# Mutating an antibody Fv against a Bradyrhizobium putative transcriptional regulator

The target is a putative transcriptional regulator from Bradyrhizobium sp. WSM1253: MRKPKLLPFFDLHDHGVLLGRRQIDRLEAEGKFPKRVPIGANRVGWVATEIDDWVNAAIARRVRTIAVQELAERVA

The starting Fv, numbered sequentially along each chain: VH: EVQLVESGGGLVQPGGSLRLSCAASGFTANFYFLNWVRQAPGKGLEWVSYIWTIMDEKYYADSVKGRFTISRDNAKNSLYLQMNSLRAEDTAVYYCARNGPYYTPGIPIDAMDYWGQGTLVTVSS VL: DIVMTQSPLSLPVTPGEPASISCRSSQSLEAGPGITFLDWYLQKPGQSPQLLIYLASNRASGVPDRFSGSGSGTDFTLKISRVEAEDVGVYYCMQSILPYTFGQGTRLEIK

Backbone model:
């Protein structure tokens, strides 16, 4: 079984997570972001596939939200 | 391999309640959008409910708002539909379906790529 | 809600011949950054629905290239270039701008 790739905080941006550390901490505390994994004494990481899935879902939802808003504006 | 298995269907009287379950395997349900879609006997498909599981963001068809509640249990990798105040017109096979990622070039978008086998709910006196 | 209307509702076809199914929406399904929010599903006899076409024209994984989708705005078409016996079932279009709505279905049968 292949071990998952872990991303440190600064690599999250390259995967499309454009949030600051405080925002990530808040979302994770609310159960709305992939859970961090300890990787050393004072270091944490995130599972790359979970981050990619989270980002892809967020984009898909945003695209639908825009579509819903555009439809509502056409009727108005 | 991705699988969705519904359970919990049965016969119930009008005004009654029933809870459907959908067990997911081969993927982490928490990171996906999940749906309930129903089909009355001999009829077409009707979307019922949708959840963005990790955000706990829920949507319902007008026909079920206030009566049905979609929820999940991440520890069991499972989706639920609590159905209250059931009516005869709720009689249907209920399917659980996953929104999978599909792309237009450069933009992830999703569609219901995996469906369970369905579970029958009959609402009859 | 967006109303989806399919025609024909019943489509008997001789194997090897083409088939065409029309789907109309009560409002344009074009929105966002050039996205067409229209999907097609097939439900074979005794089976659960399966995704055929997403975003009007893209074949889902494993779908044969004899299936094609086209259209924009409010008018959409699913075509099967050469119908095979395994294509029997009910075809649904669905608009994917929330709340989702399906067409009535088109039953394709071998005559």
């Amino acid at each position: 079984m292949r071990k998952p790739k872990l991303l440190p905080f600064f690599d999250l941006h390259d995967h499309g997570v454009l949030l600051g550390r405080r925002q990530i901490d808040r979302l994770e505390a609310e159960g709305k972001f992939p859970k961090r994994v300890p990787i050393g004494a004072n270091r944490v990481g995130w599972v790359a596939t979970e981050i990619d899935d989270w980002v892809n879902a967020a984009i898909a939802r945003r695209v639908r939200t825009i579509a819903v808003q555009e439809l509502a504006e056409r009727v108005a | 391999e991705v699988q969705l298995v519904e359970s919990g269907g049965g016969l119930v009287q009008p005004g009654g309640s029933l809870r459907l379950s959908c067990a997911a395997s081969g993927f982490t349900a928490n990171f996906y959008f999940l749906n309930w879609v129903r089909q009355a006997p001999g009829k077409g498909l009707e979307w019922v409910s949708y959840i963005w599981t990790i955000m706990d963001e829920k949507y319902y068809a007008d026909s079920v708002k206030g009566r049905f509640t979609i929820s999940r249990d991440n520890a069991k990798n499972s989706l639920y539909l609590q159905m209250n105040s059931l009516r005869a017109e709720d009689t249907a096979v209920y399917y659980c379906a996953r929104n999978g990622p599909y792309y237009t070039p450069g933009i992830p978008i999703d569609a219901m790529d995996y469906w369970g086998q369905g579970t029958l709910v009959t609402v009859s006196s | 809600d967006i109303v989806m209307t399919q025609s024909p509702l019943s489509l008997p076809v001789t194997p090897g011949e083409p088939a065409s199914i029309s789907c109309r929406s009560s409002q344009s399904l074009e929105a966002g950054p050039g996205i067409t929010f229209l999907d097609w599903y097939l439900q074979k006899p005794g089976q659960s629905p399966q995704l055929l076409i997403y975003l009007a024209s893209n074949r889902a994984s494993g779908v044969p290239d004899r299936f094609s989708g086209s259209g924009s705005g409010t008018d959409f078409t699913l075509k099967i270039s050469r119908v095979e016996a395994e294509d029997v079932g009910v075809y649904y279009c669905m608009q994917s701008i929330l709340p989702y709505t399906f067409g009535q279905g088109t039953r394709l049968e071998i005559k």

All structures and binding effects here are computed predictions, not laboratory measurements.

## Heavy-chain W52F + P108I

W52 in CDR-H2 rests on target A57, A58 and R61, and P108 in CDR-H3 lies against target N56 and I59. The predicted effect on binding is essentially null.

The smaller F52 loses A58, while I108 adds A60. A loss and a gain may be cancelling out. The starting design remains the parent sequence.

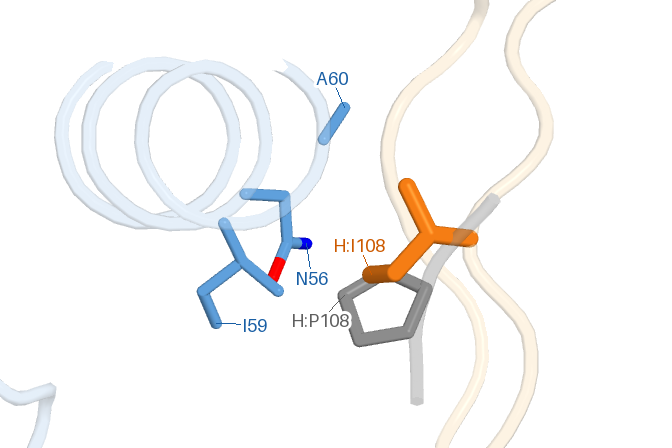
Heavy-chain P108I beside target N56, I59 and A60, with the old side chain gray, the new one orange and target residues blue. In every panel, a dashed line is a polar contact in that particular model; only those that persist from model to model count as bonds in the text.

## Heavy-chain P108H + light-chain Q27I

P108 sits on target N56 and I59, and Q27 in CDR-L1 touches target L71. In this binder, the pair is predicted to reduce binding.

I27 keeps L71, but H108 only grazes A60 and V63, and backbone hydrogen bonds to target R64 and R74 disappear. A flat, polar ring may fit poorly where the compact proline sat. Neither mutation is kept.

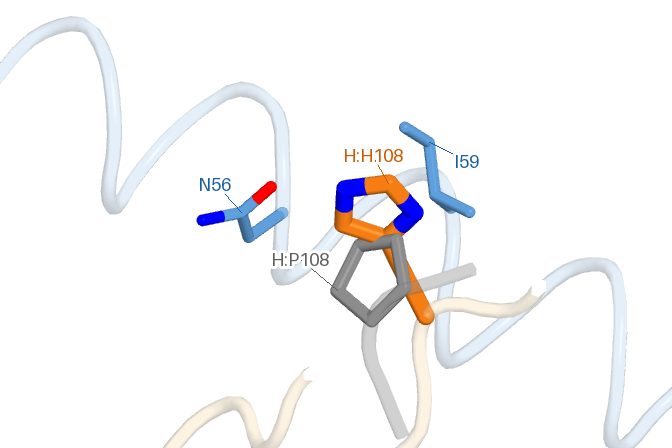
Heavy-chain P108H with target N56 and I59.

## Heavy-chain M55W + I107M

M55 in CDR-H2 leans on target K32, while I107 in CDR-H3 just brushes target I59 and V63. Predicted affinity is about the same as for the parent sequence.

M107 settles onto V63, but W55 finds no stable contact, so the variant seems to trade one small patch for another. The parent sequence stays.

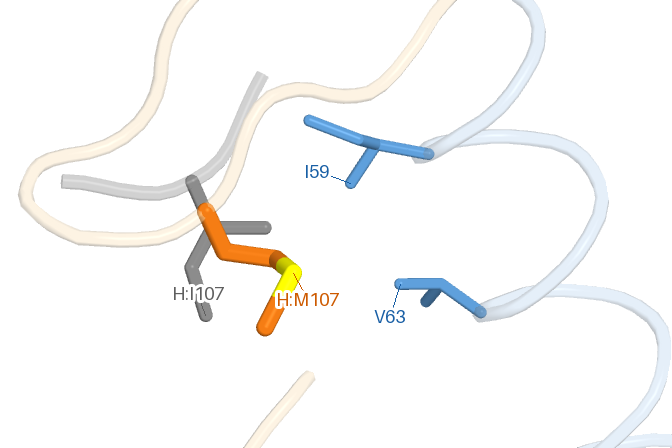
Heavy-chain I107M with target I59 and V63.

## Heavy-chain I54V + P101I + I107T + I109V

I54 in CDR-H2 contacts target K32, F33 and W54. In CDR-H3, P101 has no consistent contact, I107 skims target I59 and V63, and I109 rests on V63. The combination is a predicted gain for binding.

I101 now covers target N56 and A57, and heavy-chain D56 forms a salt bridge with target K32. The other three new side chains touch only lightly, and two backbone hydrogen bonds to target R64 go. Filling unused space at 101 is a plausible benefit, though no mutation is isolated. This becomes the parent sequence.

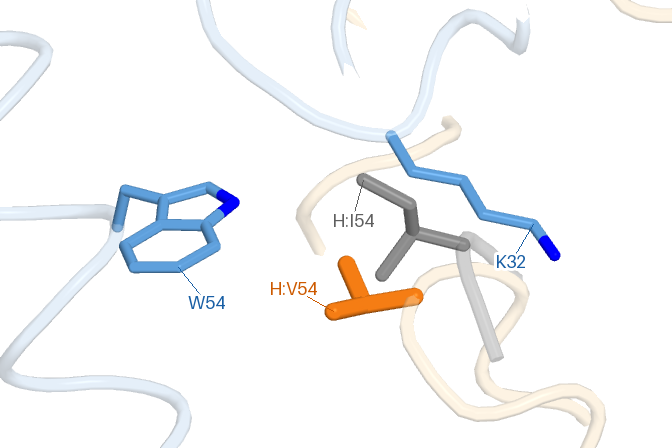
Heavy-chain I54V with target K32 and W54, the old binder laid onto the new pose.

## Heavy-chain F33M + T107L + light-chain Q27Y + A31N

Heavy-chain F33 in CDR-H1 lies on target A57 and R61, and T107 grazes target V63. Light-chain Q27 and A31 touch target L71 and A67, respectively. The modelled grip on the target loosens.

L107 engages V63 and Y27 adds R74, but M33 loses A57 and N31 leaves A67. CDR-L1 also loses backbone hydrogen bonds to target E70 and R74, although those to R64 return. Disturbing the snug fit of the two target alanines may outweigh the additions. The variant is dropped.

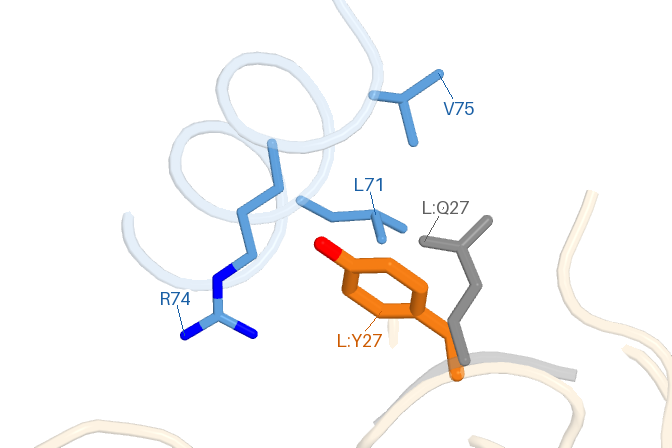
Light-chain Q27Y with target L71, R74 and V75.

## Heavy-chain F31L + Y50E + light-chain G32R + F37G

Heavy-chain F31 contacts target K32, F33, P34 and W54, and Y50 brushes target R64. Light-chain G32 makes a backbone hydrogen bond to target E70, and F37 covers target V63 and A67. The predicted effect on binding is strongly unfavorable.

The new glutamate pairs with target R61, but L31 loses W54, R32 loses E70, and G37 has no side chain to offer. Light-chain contacts with target L71 and R74 suffer too. One salt bridge probably cannot replace this much packing, and the parent sequence stands.

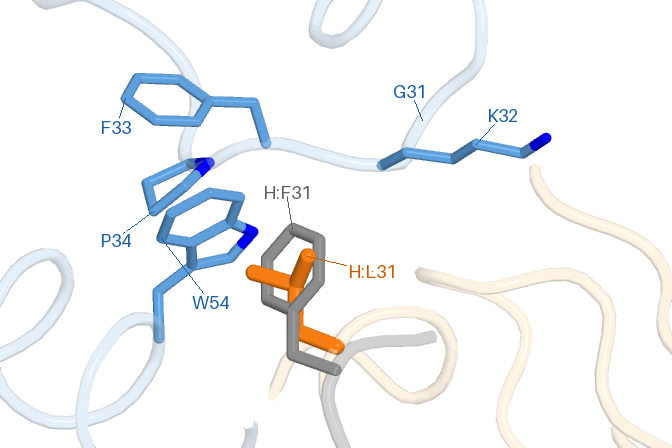
Heavy-chain F31L with target G31, K32, F33, P34 and W54.

## Heavy-chain Y32F + I101Y + light-chain F37W

Heavy-chain Y32 is at the edge of target D53, and I101 sits on target N56 and A57. Light-chain F37 covers target V63 and A67. Together, the mutations boost predicted binding.

F32 now presses against D53, Y101 extends to D53, and W37 adds R64. The larger rings at 101 and 37 keep the old contacts and probably bury more of the helical surface. All three mutations enter the parent sequence.

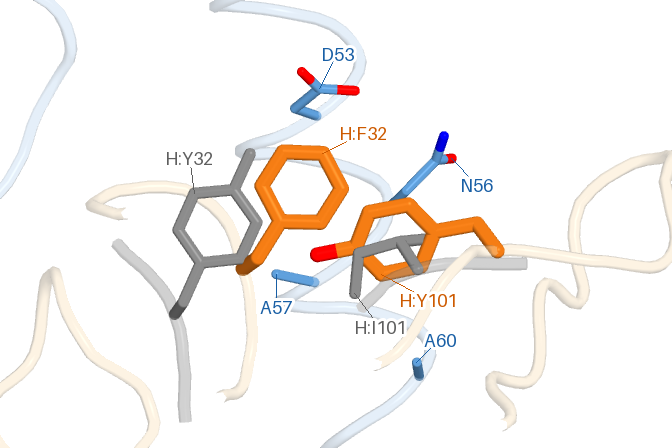
Heavy-chain I101Y and Y32F with target D53, N56, A57 and A60.

## Heavy-chain Y101G + light-chain I97E + L98R

Y101 spans target D53, N56 and A57. In CDR-L3, I97 nestles against target A67, V68 and L71, and L98 against target R64. Predicted affinity decreases sharply from that of the parent sequence.

The variant cannot be placed reliably on the target, so its contacts are unknown. Removing a ring, putting an acid on a hydrophobic patch and setting arginine beside arginine could each contribute. None is kept.

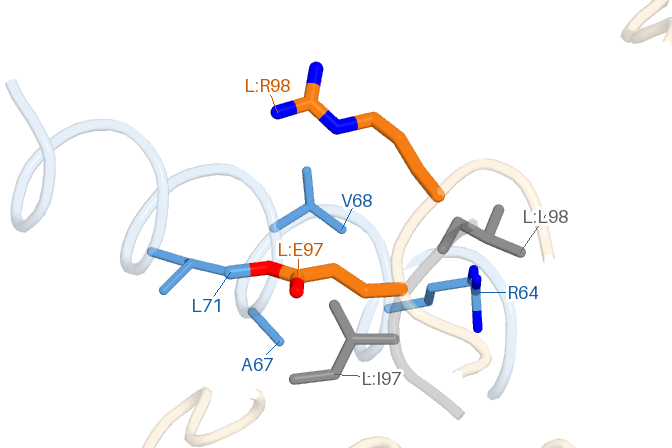
Light-chain I97E and L98R with target R64, A67, V68 and L71.

## Heavy-chain V54Q + P108K + D110S + light-chain I97L

V54 touches target K32 and W54, P108 touches target N56 and I59, and D110 contacts target A60 and forms a salt bridge with R64. Light-chain I97 lies on target A67, V68 and L71. This set is a predicted loss for binding.

Q54, K108 and L97 gain hydrogen bonds to W54, N56 and R64, respectively, but S110 gives up the salt bridge. Losing that acid while adding a lysine may be costly against an arginine-rich surface. The parent sequence is unchanged.

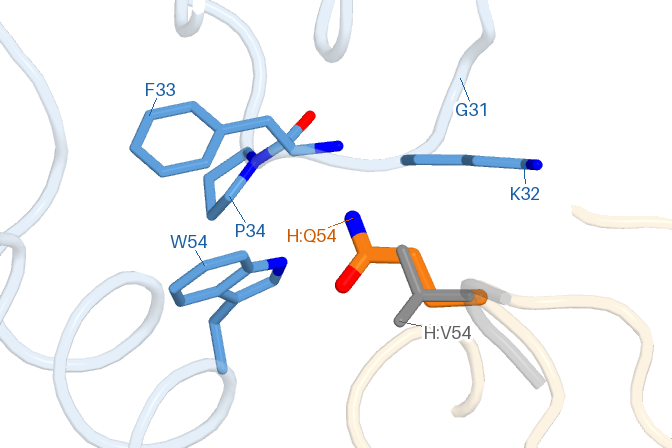
Heavy-chain V54Q with target G31, K32, F33, P34 and W54.

## Heavy-chain E57Y + P108M + V109M + light-chain W37D

E57 forms a salt bridge with target R61, P108 rests on target N56 and I59, and V109 skims target A60 and V63. Light-chain W37 covers target V63, R64 and A67. The predicted grip loosens greatly.

No trustworthy binding pose emerges. The likeliest causes are the missing acid at 57 and the exchange of a broad ring for a small charge at 37. The variant is discarded.

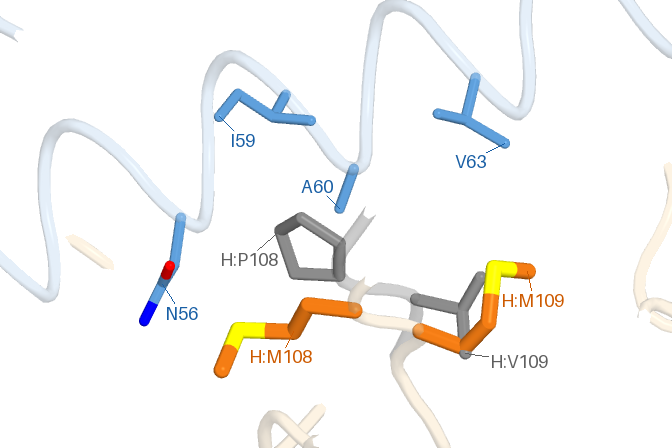
Heavy-chain P108M and V109M with target N56, I59, A60 and V63, the variant laid onto the earlier design's pose.

## Heavy-chain F31P + V54Y

Heavy-chain F31 contacts target P34, E50, D53 and W54, and V54 touches target K32 and W54. The computed effect on binding is very unfavorable.

P31 gains A57 but loses P34 and E50, while Y54 reaches nothing new. Proline may both shrink the contact and distort CDR-H1, though the contacts alone hardly explain so large a drop. Neither mutation carries forward.

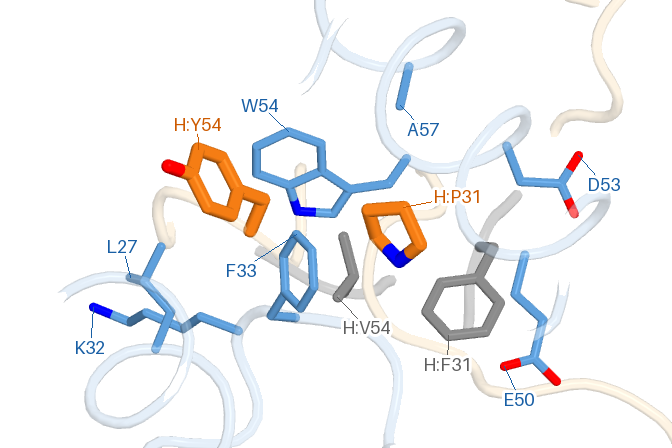
Heavy-chain F31P and V54Y with target L27, K32, F33, E50, D53, W54 and A57.

## Heavy-chain E57D + Y101E + light-chain S28N + G32R

E57 pairs with target R61, and Y101 covers target D53, N56 and A57. Light-chain S28 and G32 make backbone hydrogen bonds to target R74 and E70, respectively. These mutations are predicted to reduce binding substantially.

D57 and N28 preserve their interactions, and R32 adds salt bridges to target E70 and E73. However, E101 loses A57 and puts a negative charge beside D53. That repulsion is a likely culprit, although G32R has now appeared in two much weaker predictions. The parent sequence stays.

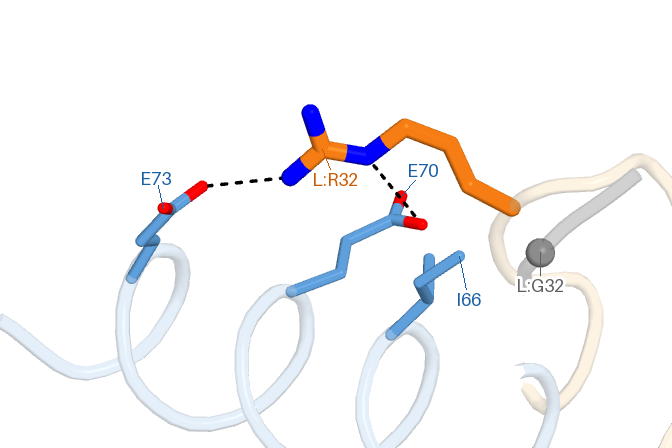
Light-chain G32R with target I66, E70 and E73.

## Heavy-chain F33E + P108N

Heavy-chain F33 lies on target A57 and R61, and P108 on target N56 and I59. Relative to the parent sequence, modelled affinity decreases steeply.

E33 swaps its packing for a salt bridge to R64, and N108 hydrogen-bonds to N56 while keeping I59. Heavy-chain V54 and M55 both lose target K32. Polar groups pay to shed water, and these new bonds probably do not cover that cost plus the lost ring. Both mutations are left behind.

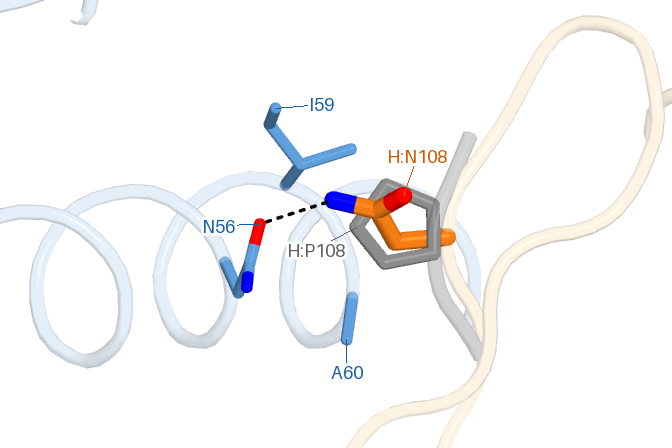
Heavy-chain P108N with target N56, I59 and A60.

## Heavy-chain T28N + P108I

T28 in CDR-H1 only just reaches target E50, and P108 contacts target N56 and I59. The pair is a computed gain for binding.

N28 hydrogen-bonds to E50, I108 keeps the proline's partners, and heavy-chain Y101 adds target A60. The amide seems to add a bond at the rim without sacrificing packing. P108I was part of a neutral pair earlier, so its share is unclear. This is the new parent sequence.

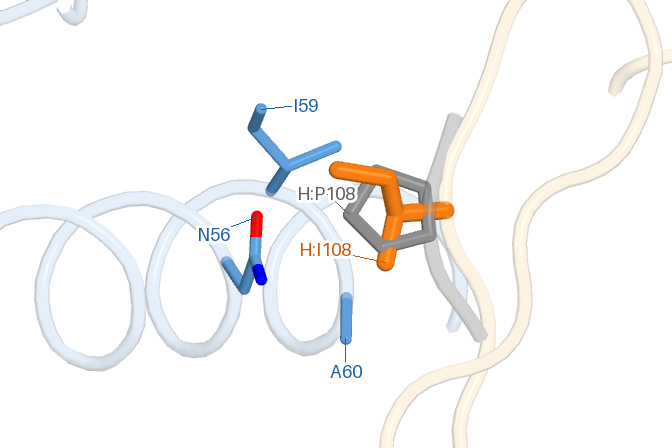
Heavy-chain P108I with target N56, I59 and A60.

## Heavy-chain F32Y + Y103L + light-chain G32S + S96F

Heavy-chain F32 rests on target D53, and Y103 hydrogen-bonds to target N56. Light-chain G32 and S96 make backbone hydrogen bonds to target E70 and R64, respectively. The variant's predicted grip loosens markedly.

Y32 and S32 add hydrogen bonds to D53 and E70, but L103 loses steady contact and F96 merely brushes R64. The bulky ring at 96 may disrupt the close fit around that arginine. The variant is set aside.

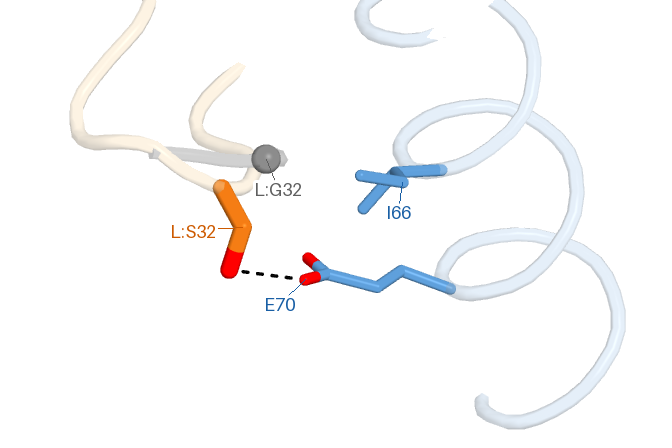
Light-chain G32S with target I66 and E70.

## Heavy-chain F32Y + Y59F + Y103L + T107P

F32 contacts target D53, Y59 grazes target R61, Y103 hydrogen-bonds to target N56, and T107 touches target V63. The predicted effect on binding is unfavorable.

Y32 again bonds to D53 and P107 keeps V63, but F59 and L103 have no lasting contact, and heavy-chain Y101 loses D53. The previous variant shares F32Y + Y103L, which suggests that the new bond to D53 does not repay the one lost to N56. The parent sequence is retained.

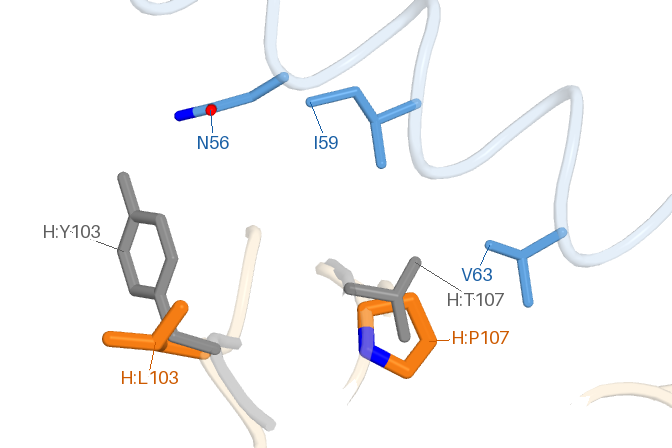
Heavy-chain T107P and Y103L with target N56, I59 and V63.

## What this target wants from a binder

The best design carries heavy-chain T28N + Y32F + I54V + P101Y + I107T + P108I + I109V and light-chain F37W. It has a confidently modelled interface and is predicted to bind far better than the starting Fv.

Its sequence: VH: EVQLVESGGGLVQPGGSLRLSCAASGFNANFFFLNWVRQAPGKGLEWVSYIWTVMDEKYYADSVKGRFTISRDNAKNSLYLQMNSLRAEDTAVYYCARNGYYYTPGTIVDAMDYWGQGTLVTVSS VL: DIVMTQSPLSLPVTPGEPASISCRSSQSLEAGPGITWLDWYLQKPGQSPQLLIYLASNRASGVPDRFSGSGSGTDFTLKISRVEAEDVGVYYCMQSILPYTFGQGTRLEIK

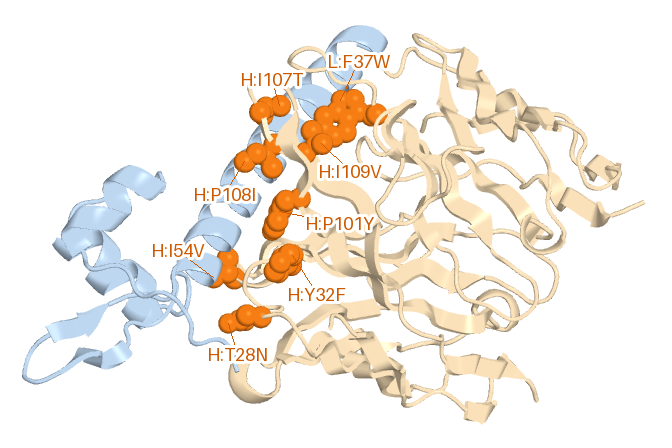
The final complex, with the target pale blue, the binder pale orange and side chains that differ from the start as orange spheres.

Since mutations were always combined, preferences at single positions are inferences. The predictions favor aromatic rings along the target's helical face: heavy-chain F31 and F32 around target D53, heavy-chain F33 and W52 over target A57 and R61, heavy-chain Y101 across target D53 to A60, and light-chain W37 on target V63, R64 and A67. Aliphatic side chains suit heavy-chain 108, beside target I59, and light-chain 97, beside target A67 and V68.

They also favor acids at heavy-chain 57 and 110 for target R61 and R64, and hydrogen-bonding groups at heavy-chain 28 and 103 for target E50 and N56. Small residues at light-chain 32 and 96 appear to suit the backbone bonds to target E70 and R64.

The changes to avoid, by these predictions, are stripping out the central rings, placing an acid near target D53 or on the A67, V68 and L71 patch, and making heavy-chain 108 polar. New salt bridges and hydrogen bonds repeatedly fail to raise predicted affinity when packing is lost alongside them.